The target was a Rap1a immunity protein domain-containing protein from Variovorax.

Target sequence: MKTIFLVAALFSSTAFATKPVISVYEGLPCRTVLEHRRDGSVRAQLHQYARGYISAYNTYNAQRIYPDLSEKMVVDYVVKHCRKNPGYGTLNAIRSMAIELGAADLPRTKEP

Starting nanobody, numbered sequentially along the chain: EVQLVESGGGLVQAGGSLRLSCVASGIIIGDHNMAWYRQPPGNERDWVATIGKSLIVYADSVKGRFTVSRDNAKNTLYLQMNSLEPEDTATYYCWDITSRIWGQGTLVTVSS

In silico complex, binder last:
């Protein structure tokens, strides 16, 4: 009596979408950054986030991006990006910054 | 097809100046993030400068001496190199970050 297994074939045809990241830290909200851009804690968080992002990228990619950006450069870039995109998290700003510095634009993987 | 062609390299005395050009075809250079790299003899390629849509950054070793710019009418990227030093001797490459295309390189030799 082997009637339990017919469902398995349906699972295999649709279950294997590629997911780049299941849990993603999106950073401080842009509105928080715009309101608190002079706060040393906010500035340090943005700086370390950018450094961590670039460091992780460089660990896993052959074409590396070299500059270790100053706190001022990161904050100025993120604030400029956030003024154009106030409804987003700062991940978008950091990714855009990394792309401008030479990171590959990683495609968003959509589920099939 | 995207092509990048560097020119303007040559032999120059220490303290001198050169301007490198990178003529692009197959892209509109103003829509792309662009960079200069250099490869000293027997060494790895080193990042020199990046000109993106919203940032311009320089390696510490060239900051204040080199200036990256572009002329969209000529579809050309420039690297103005002033106060040249023997350690600036390298093959200089134009890099289109957006399309991931390298130029062929132009040799700069700085004699003491």
């Amino acid at each position: 009596m082997k009637t339990i297994f017919l469902v398995a074939a349906l699972f295999s045809s649709t279950a294997f979408a590629t997911k780049p990241v299941i849990s993603v830290y999106e950073g401080l909200p842009c509105r928080t950054v715009l309101e608190h851009r002079r706060d040393g804690s906010v500035r340090a968080q943005l700086h370390q986030y950018a450094r961590g992002y670039i460091s992780a990228y460089n660990t896993y990619n052959a074409q590396r991006i070299y500059p270790d950006l100053s706190e001022k450069m990161v904050v100025d870039y993120v604030v400029k990006h956030c003024r154009k995109n106030p409804g987003y998290g700062t991940l978008n700003a950091i990714r855009s910054m990394a792309i401008e510095l030479g990171a590959a634009d990683l495609p968003r993987t959509k589920e099939p | 097809e995207v092509q990048l062609v560097e020119s303007g390299g040559g032999l120059v005395q220490a303290g001198g100046s050169l301007r490198l050009s990178c003529v692009a075809s197959g892209i509109i250079i103003g829509d792309h993030n662009m960079a200069w790299y250099r490869q000293p003899p027997g060494n790895e390629r080193d990042w020199v400068a990046t000109i993106g849509k919203s940032l311009i950054v320089y390696a510490d070793s060239v900051k204040g001496r080199f200036t990256v710019s572009r002329d969209n009418a000529k579809n050309t990227l420039y690297l103005q190199m002033n106060s040249l030093e023997p350690e600036d001797t390298a093959t200089y490459y134009c890099w289109d970050i957006t399309s991931r295309i390298w130029g062929q390189g132009t040799l700069v030799t700085v004699s003491s």

All structures and changes in binding were computed, and none was checked by measurement.

## Design 1

The edits were I51A + I97T. The binder's Ile51, in CDR2, had no lasting target contact, while Ile97, in CDR3, rested against the target's Gly102. The result was predicted to be a tighter binder than the starting nanobody and became the working design. Thr97 still met Gly102 and Ala51 made no steady contact, so the contacts did not explain the gain.

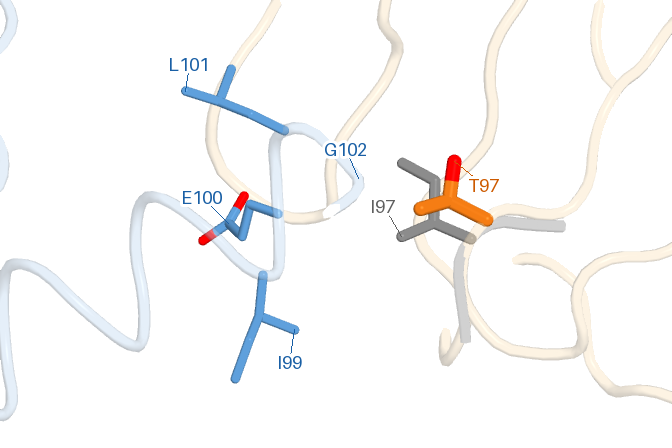
I97T beside the target's Glu100, Leu101 and Gly102, with the old side chain gray, the new one orange and target residues blue. In every panel, a dashed line is a polar contact in that particular model; the text follows the consensus of the predictions, so the two can differ.

## Design 2

S54D replaced a CDR2 serine that hydrogen-bonded to the target's Glu100 through both backbone and side chain. The model indicated essentially unaltered binding, and the serine stayed. Asp54 kept the backbone bond and formed salt bridges with the target's Lys80 and Lys84, but its negative charge lay close to Glu100. Attraction and repulsion may have cancelled.

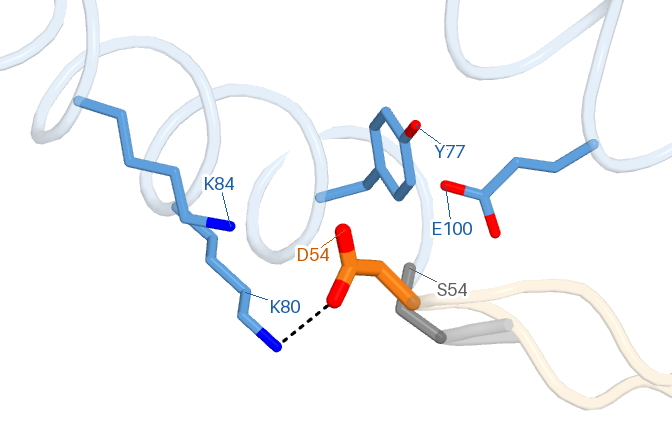
S54D with the target's Lys80, Lys84 and Glu100.

## Design 3

In N33L + R100L, leucines replaced Asn33 of CDR1, which lay against the target's Glu100, and Arg100 of CDR3, which hydrogen-bonded to the backbone of the target's Gly102. The pair greatly reduced predicted binding relative to the working design. The variant could not be placed reliably on the target. Leucine side chains cannot donate hydrogen bonds, so both probably suited these polar partners poorly.

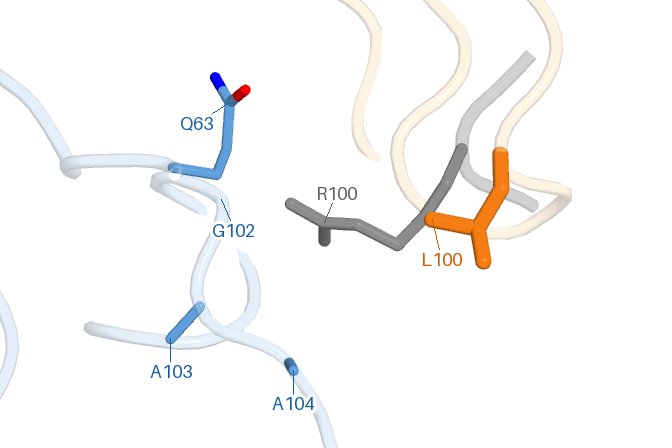
R100L laid onto the earlier pose, near the target's Gly102 and Ala104.

## Design 4

T50L + K53R altered CDR2, where Thr50 grazed the target's Glu100 and Leu101, and the backbone of Lys53 bonded to that glutamate. These edits strongly disfavored predicted binding. No dependable complex emerged. Since arginine preserved both charge and backbone, crowding by Leu50 was the more plausible cause, though neither edit was tested alone.

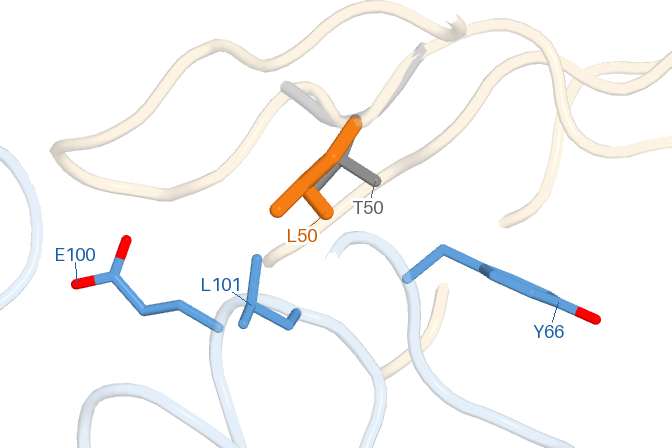
T50L laid onto the earlier pose, near the target's Tyr66, Glu100 and Leu101.

## Design 5

R100L was next evaluated alone, replacing the arginine that bonded to the backbone of the target's Gly102. The result was a looser predicted binder than the working design. Its placement was uncertain, but losing that hydrogen bond was a likely cost. The drop was smaller than in design 3, suggesting that N33L had added a penalty there.

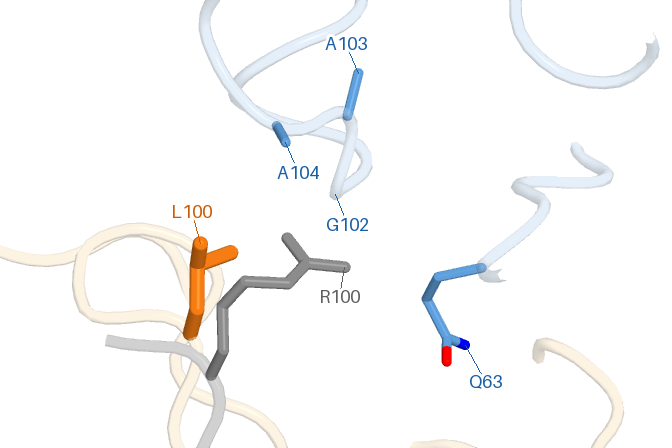
R100L near the target's Gln63, Gly102 and Ala104.

## Design 6

N33L + G52P + V57I changed the binder's Asn33, which leaned on the target's Glu100; Gly52, which just reached the same residue; and Val57, which contacted the target's Pro67 and Met73. The model gave severely impaired binding. Without a trustworthy pose, the cause remained open. Proline could have distorted CDR2, while the other edits put more bulk against the target.

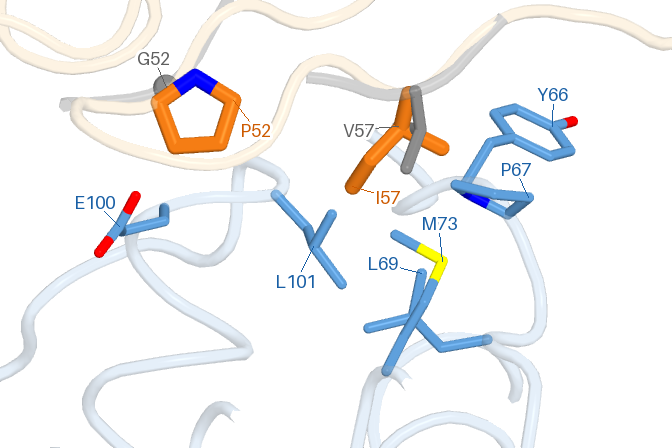
V57I and G52P laid onto the earlier pose, near the target's Pro67, Met73 and Glu100.

## Design 7

The edits were T50G + S54N + T97A. On the binder, Thr50 brushed the target's Glu100 and Leu101, Ser54 hydrogen-bonded to Glu100, and Thr97 touched Gly102. The variant greatly improved predicted binding and became the working design.

The nanobody shifted on the target, with Gly50 grazing Leu101, Asn54 keeping the backbone bond to Glu100, and Ala97 still against Gly102. The binder's Asn33 gained contact with the target's Ile99. In the framework, Tyr37 bonded to the backbone of the target's Arg64, and Glu44 formed a salt bridge with that arginine, although the binder's Arg100 lost its bond to Gly102. Smaller residues at 50 and 97 may have allowed a better seating, but no single edit could be credited.

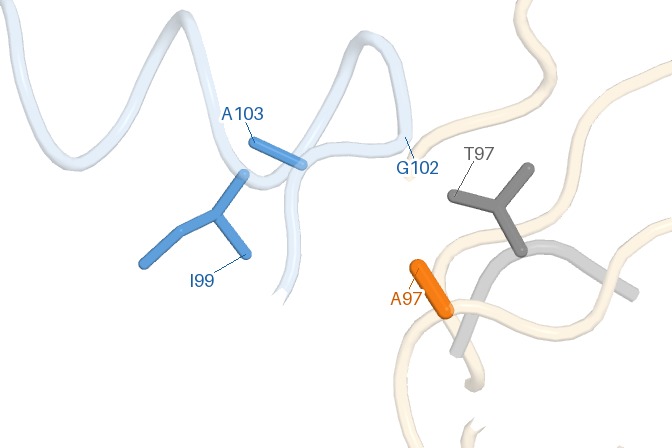
T97A beside the target's Ile99, Gly102 and Ala103.

## Design 8

A35Q + G52S enlarged two small binder residues. Ala35, in CDR1, lightly touched the target's Leu101, and Gly52 now shared a backbone-to-backbone hydrogen bond with the target's Glu100. The edits heavily disfavored binding in the prediction. The model found no convincing arrangement, perhaps because one or both side chains needed space that the target occupied.

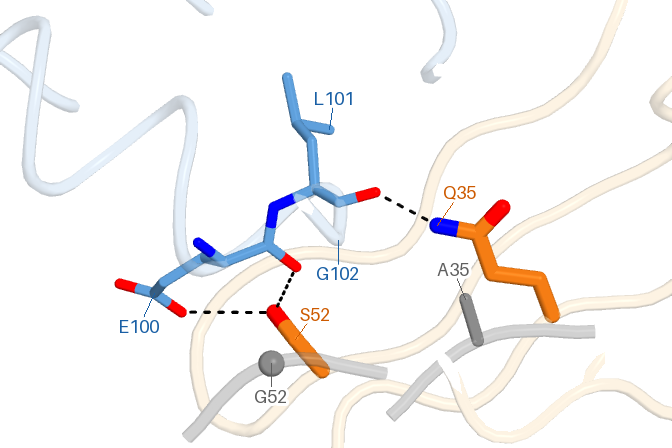
G52S and A35Q near the target's Glu100, Leu101 and Gly102.

## Design 9

N54D + A97I replaced the binder's Asn54, whose backbone bonded to the target's Glu100, and Ala97, which sat against Gly102. The outcome was a far looser predicted binder than the working design, with no reliable pose. Aspartate at 54 had been neutral in design 2, so suspicion fell on the bulk of Ile97. The shifted pose, however, might also have tolerated the charge less well.

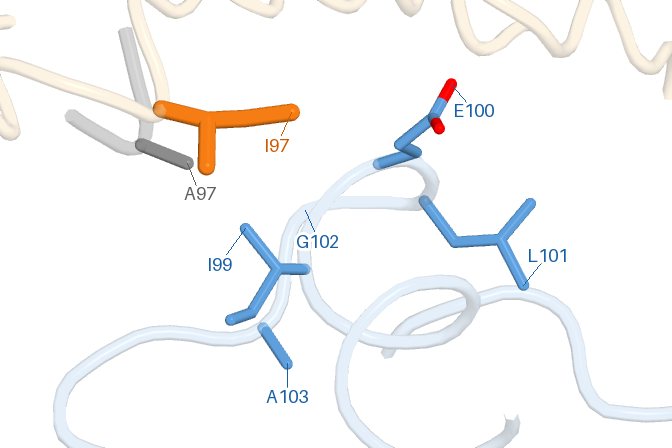
A97I near the target's Ile99, Gly102 and Ala103.

## Design 10

In K53N + Y58V + W95Y, the binder's Lys53 had bonded through its backbone to the target's Glu100, and Tyr58 had skimmed Tyr66. Trp95, in CDR3, had covered the target's Gln63 and Gly102 and bonded to the latter's backbone. The model reported impaired binding.

Asn53 kept its backbone bond, Val58 had no stable contact, and Tyr95 reached only Gln63. The binder's Asn54 gained a bond to Glu100, but Asn33 lost the target's Ile99 and Asp60 lost a bond to Tyr66. Giving up tryptophan's broad ring and its hydrogen bond probably contributed.

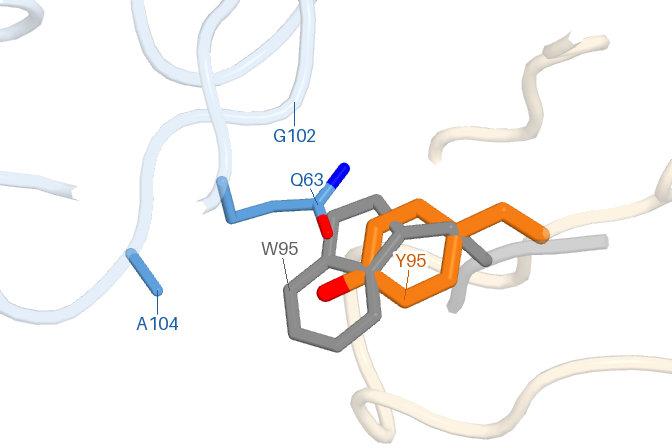
W95Y with the target's Gln63, Gly102 and Ala104.

## Design 11

V57A shortened a CDR2 side chain that touched the target's Leu69, Met73 and Leu101. The edit improved predicted binding and was carried into the working design.

Ala57 retained only Leu101, but the binder's Trp47 gained the target's Pro67, and Asn54 gained Tyr77 and a hydrogen bond to Lys80. Contacts lapsed between the binder's Trp47, Leu55 and Ala59 and the target's Leu101, Glu100 and Tyr66, respectively. The smaller residue may have let CDR2 settle more favorably against the target's helices.

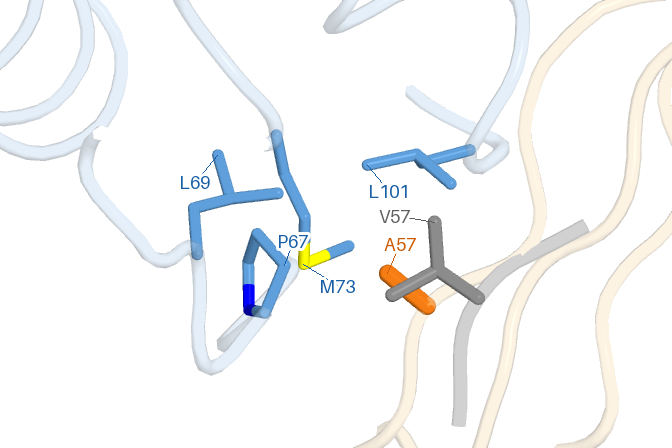
V57A among the target's Leu69, Met73 and Leu101.

## Design 12

L55N replaced a CDR2 leucine that nestled against the target's Tyr77, Met97 and Leu101 and bonded through its backbone to Glu100. The edit strongly disfavored predicted binding, and no clear pose remained. Asparagine is near leucine in size but polar, so it probably made a poor partner for this hydrophobic patch.

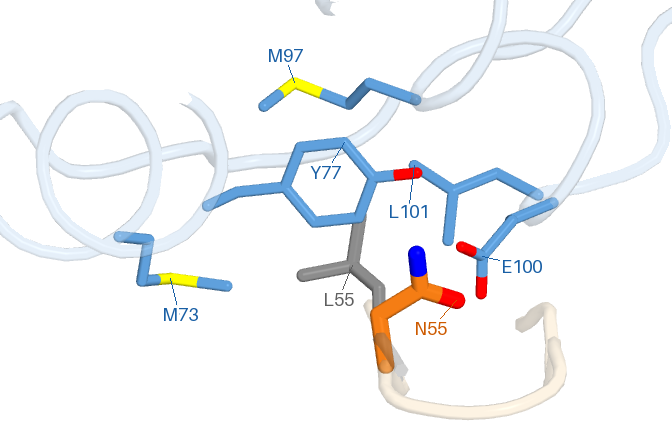
L55N laid onto the earlier pose, near the target's Tyr77, Met97 and Leu101.

## Design 13

G52F put an aromatic ring on the binder glycine whose backbone paired with that of the target's Glu100. This was predicted to be a much looser binder than the working design. The complex could not be modelled with confidence. Together with the proline and serine variants, it suggested that the close backbone approach left little room for a side chain.

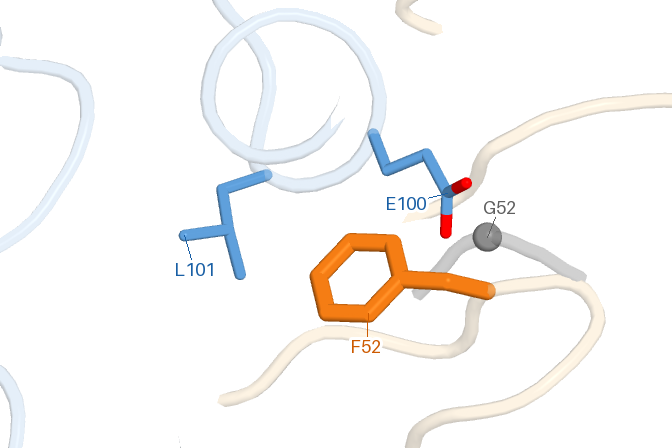
G52F beside the target's Glu100 and Leu101.

## Design 14

A57E + R100E replaced the binder's Ala57, which touched the target's Leu101, and Arg100, which now formed a salt bridge with the target's Asp105. The model showed sharply impaired binding.

The pose moved, with Glu57 against the target's Tyr66 and Met73 and the binder's new Glu100 lacking a steady partner. The binder's Leu55 traded Met97 for the target's Met73 and Glu100, Tyr37 lost its bond to Arg64, and Asn54 left Tyr77. Reversing the charge near Asp105 and placing a carboxylate on a hydrophobic surface were both plausible costs.

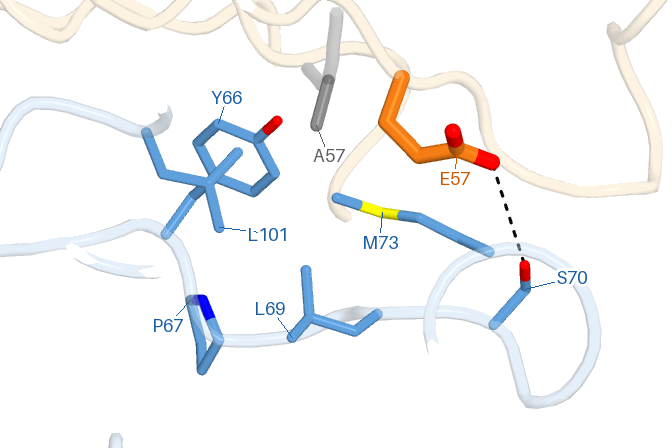
A57E among the target's Tyr66, Met73 and Leu101.

## Design 15

K53W + L55M + W95G changed the binder's Lys53, backbone-bonded to the target's Glu100; Leu55, seated on Tyr77, Met97 and Leu101; and Trp95, lying on Gln63 and Gly102. The variant cut predicted binding steeply and gave no credible pose. Removing the tryptophan ring was an obvious candidate, but the CDR2 edits could also have been responsible.

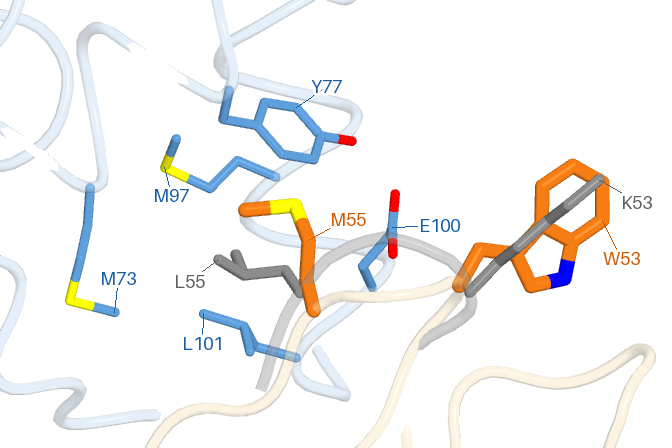
L55M and K53W laid onto the earlier pose, near the target's Tyr77, Met97 and Glu100.

## Design 16

G52A + L55Y enlarged the binder's Gly52, paired with the backbone of the target's Glu100, and Leu55, on the patch around the target's Met97. These edits were computed to disfavor binding strongly. The binding geometry was unresolved. Even a methyl group might have crowded position 52, and tyrosine might have overfilled the leucine's site.

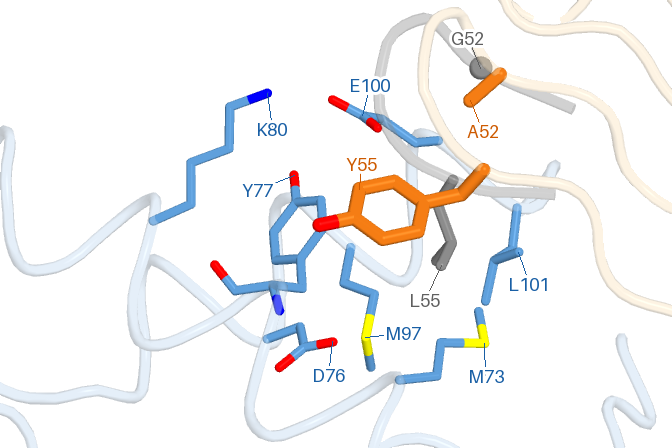
L55Y and G52A near the target's Tyr77, Met97 and Glu100.

## Design 17

In G50R + L55F, the binder's Gly50 had only grazed the target's Leu101, while Leu55 had contacted it along with Tyr77 and Met97. The result was a far looser predicted binder than the working design, with no settled pose. Arginine probably lacked room, as leucine may have in design 4. Phenylalanine preserved hydrophobic character but might have had the wrong shape.

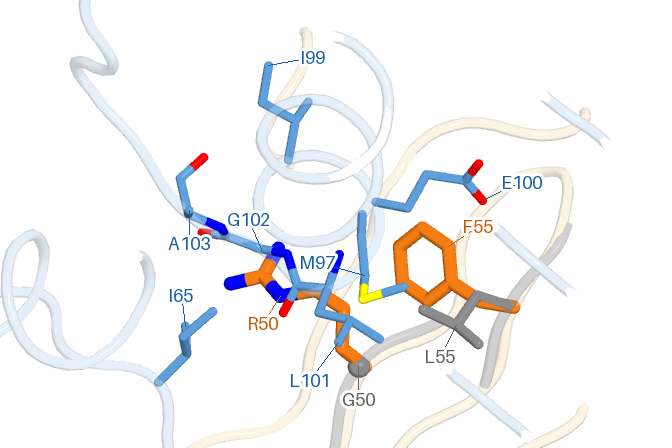
L55F and G50R laid onto the earlier pose, near the target's Met97, Glu100 and Leu101.

## Design 18

The edits were N33Y + M34R + N54R. The binder's Asn33 lay against the target's Ile99 and Glu100, and Met34 had marginal contact with Glu100. Asn54 touched Tyr77 and bonded to Lys80 and Glu100. The model returned badly impaired binding and no dependable placement. Tyr33 may have been too large, Arg34 may have disturbed the nanobody's core, and Arg54 could have repelled the target's Lys80.

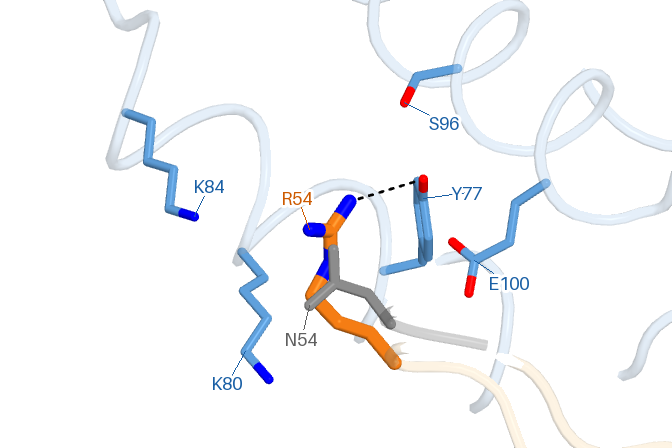
N54R near the target's Tyr77, Lys80, Lys84 and Glu100.

## Design 19

G52R + R100Y replaced the binder's Gly52, bonded to the backbone of the target's Glu100, and Arg100, paired with the target's Asp105. The variant greatly reduced predicted binding. Its position on the target was uncertain. Arg52 probably met the same lack of space as the other replacements there, and Tyr100 could not form the salt bridge.

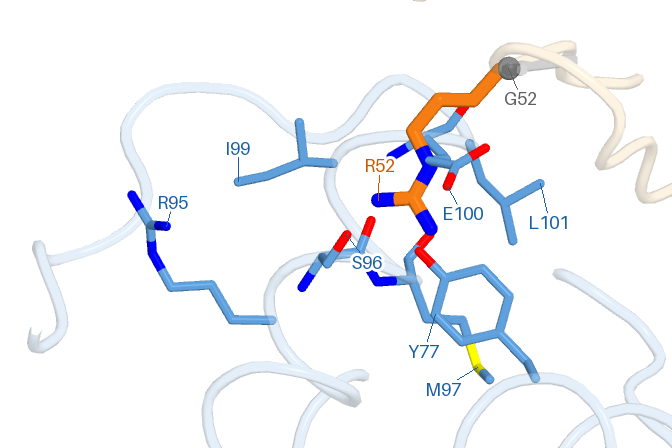
G52R laid onto the earlier pose, near the target's Met97, Glu100 and Leu101.

## What the predictions favored

Design 11 was the best overall. It differed from the start by T50G + I51A + S54N + V57A + I97A and was predicted to bind far more tightly, with a confidently modelled interface.

Final sequence: EVQLVESGGGLVQAGGSLRLSCVASGIIIGDHNMAWYRQPPGNERDWVAGAGKNLIAYADSVKGRFTVSRDNAKNTLYLQMNSLEPEDTATYYCWDATSRIWGQGTLVTVSS

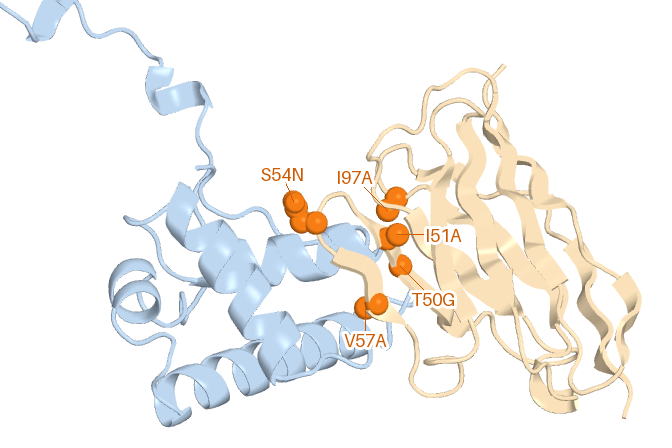
The final complex, with the target pale blue, the binder pale orange and the side chains that differ from the start as orange spheres.

The interface centered on the target's Glu100, Leu101 and Gly102. CDR2 held Glu100 through backbone hydrogen bonds from positions 52 to 55. Here the predictions favored glycine at 52, a compact polar residue such as asparagine at 54, and leucine at 55 for the patch of Tyr77, Met97 and Leu101. They also favored small residues at binder positions 50, 57 and 97, although only Ala57 was tested alone.

Around this core, the favored design kept Asn33 against the target's Ile99 and Glu100, Trp95 across Gln63 and Gly102, and the positive Arg100 opposite Asp105. The framework engaged the target's loop from Gln63 to Asp68, with Trp47 on Ile65, Tyr66 and Pro67, Tyr37 and Glu44 at Arg64, and Lys63 at Asp68.

The predictions argued most directly against a large side chain at binder position 52, a polar one at 55, and loss of the arginine at 100. Combined edits also cautioned against any replacement of Gly52 or Leu55, added bulk at 33, 50, 57 or 97, and removal of Trp95. Overall, they favored a binder with small side chains where the two proteins came closest, and with its hydrophobic and charged anchors intact.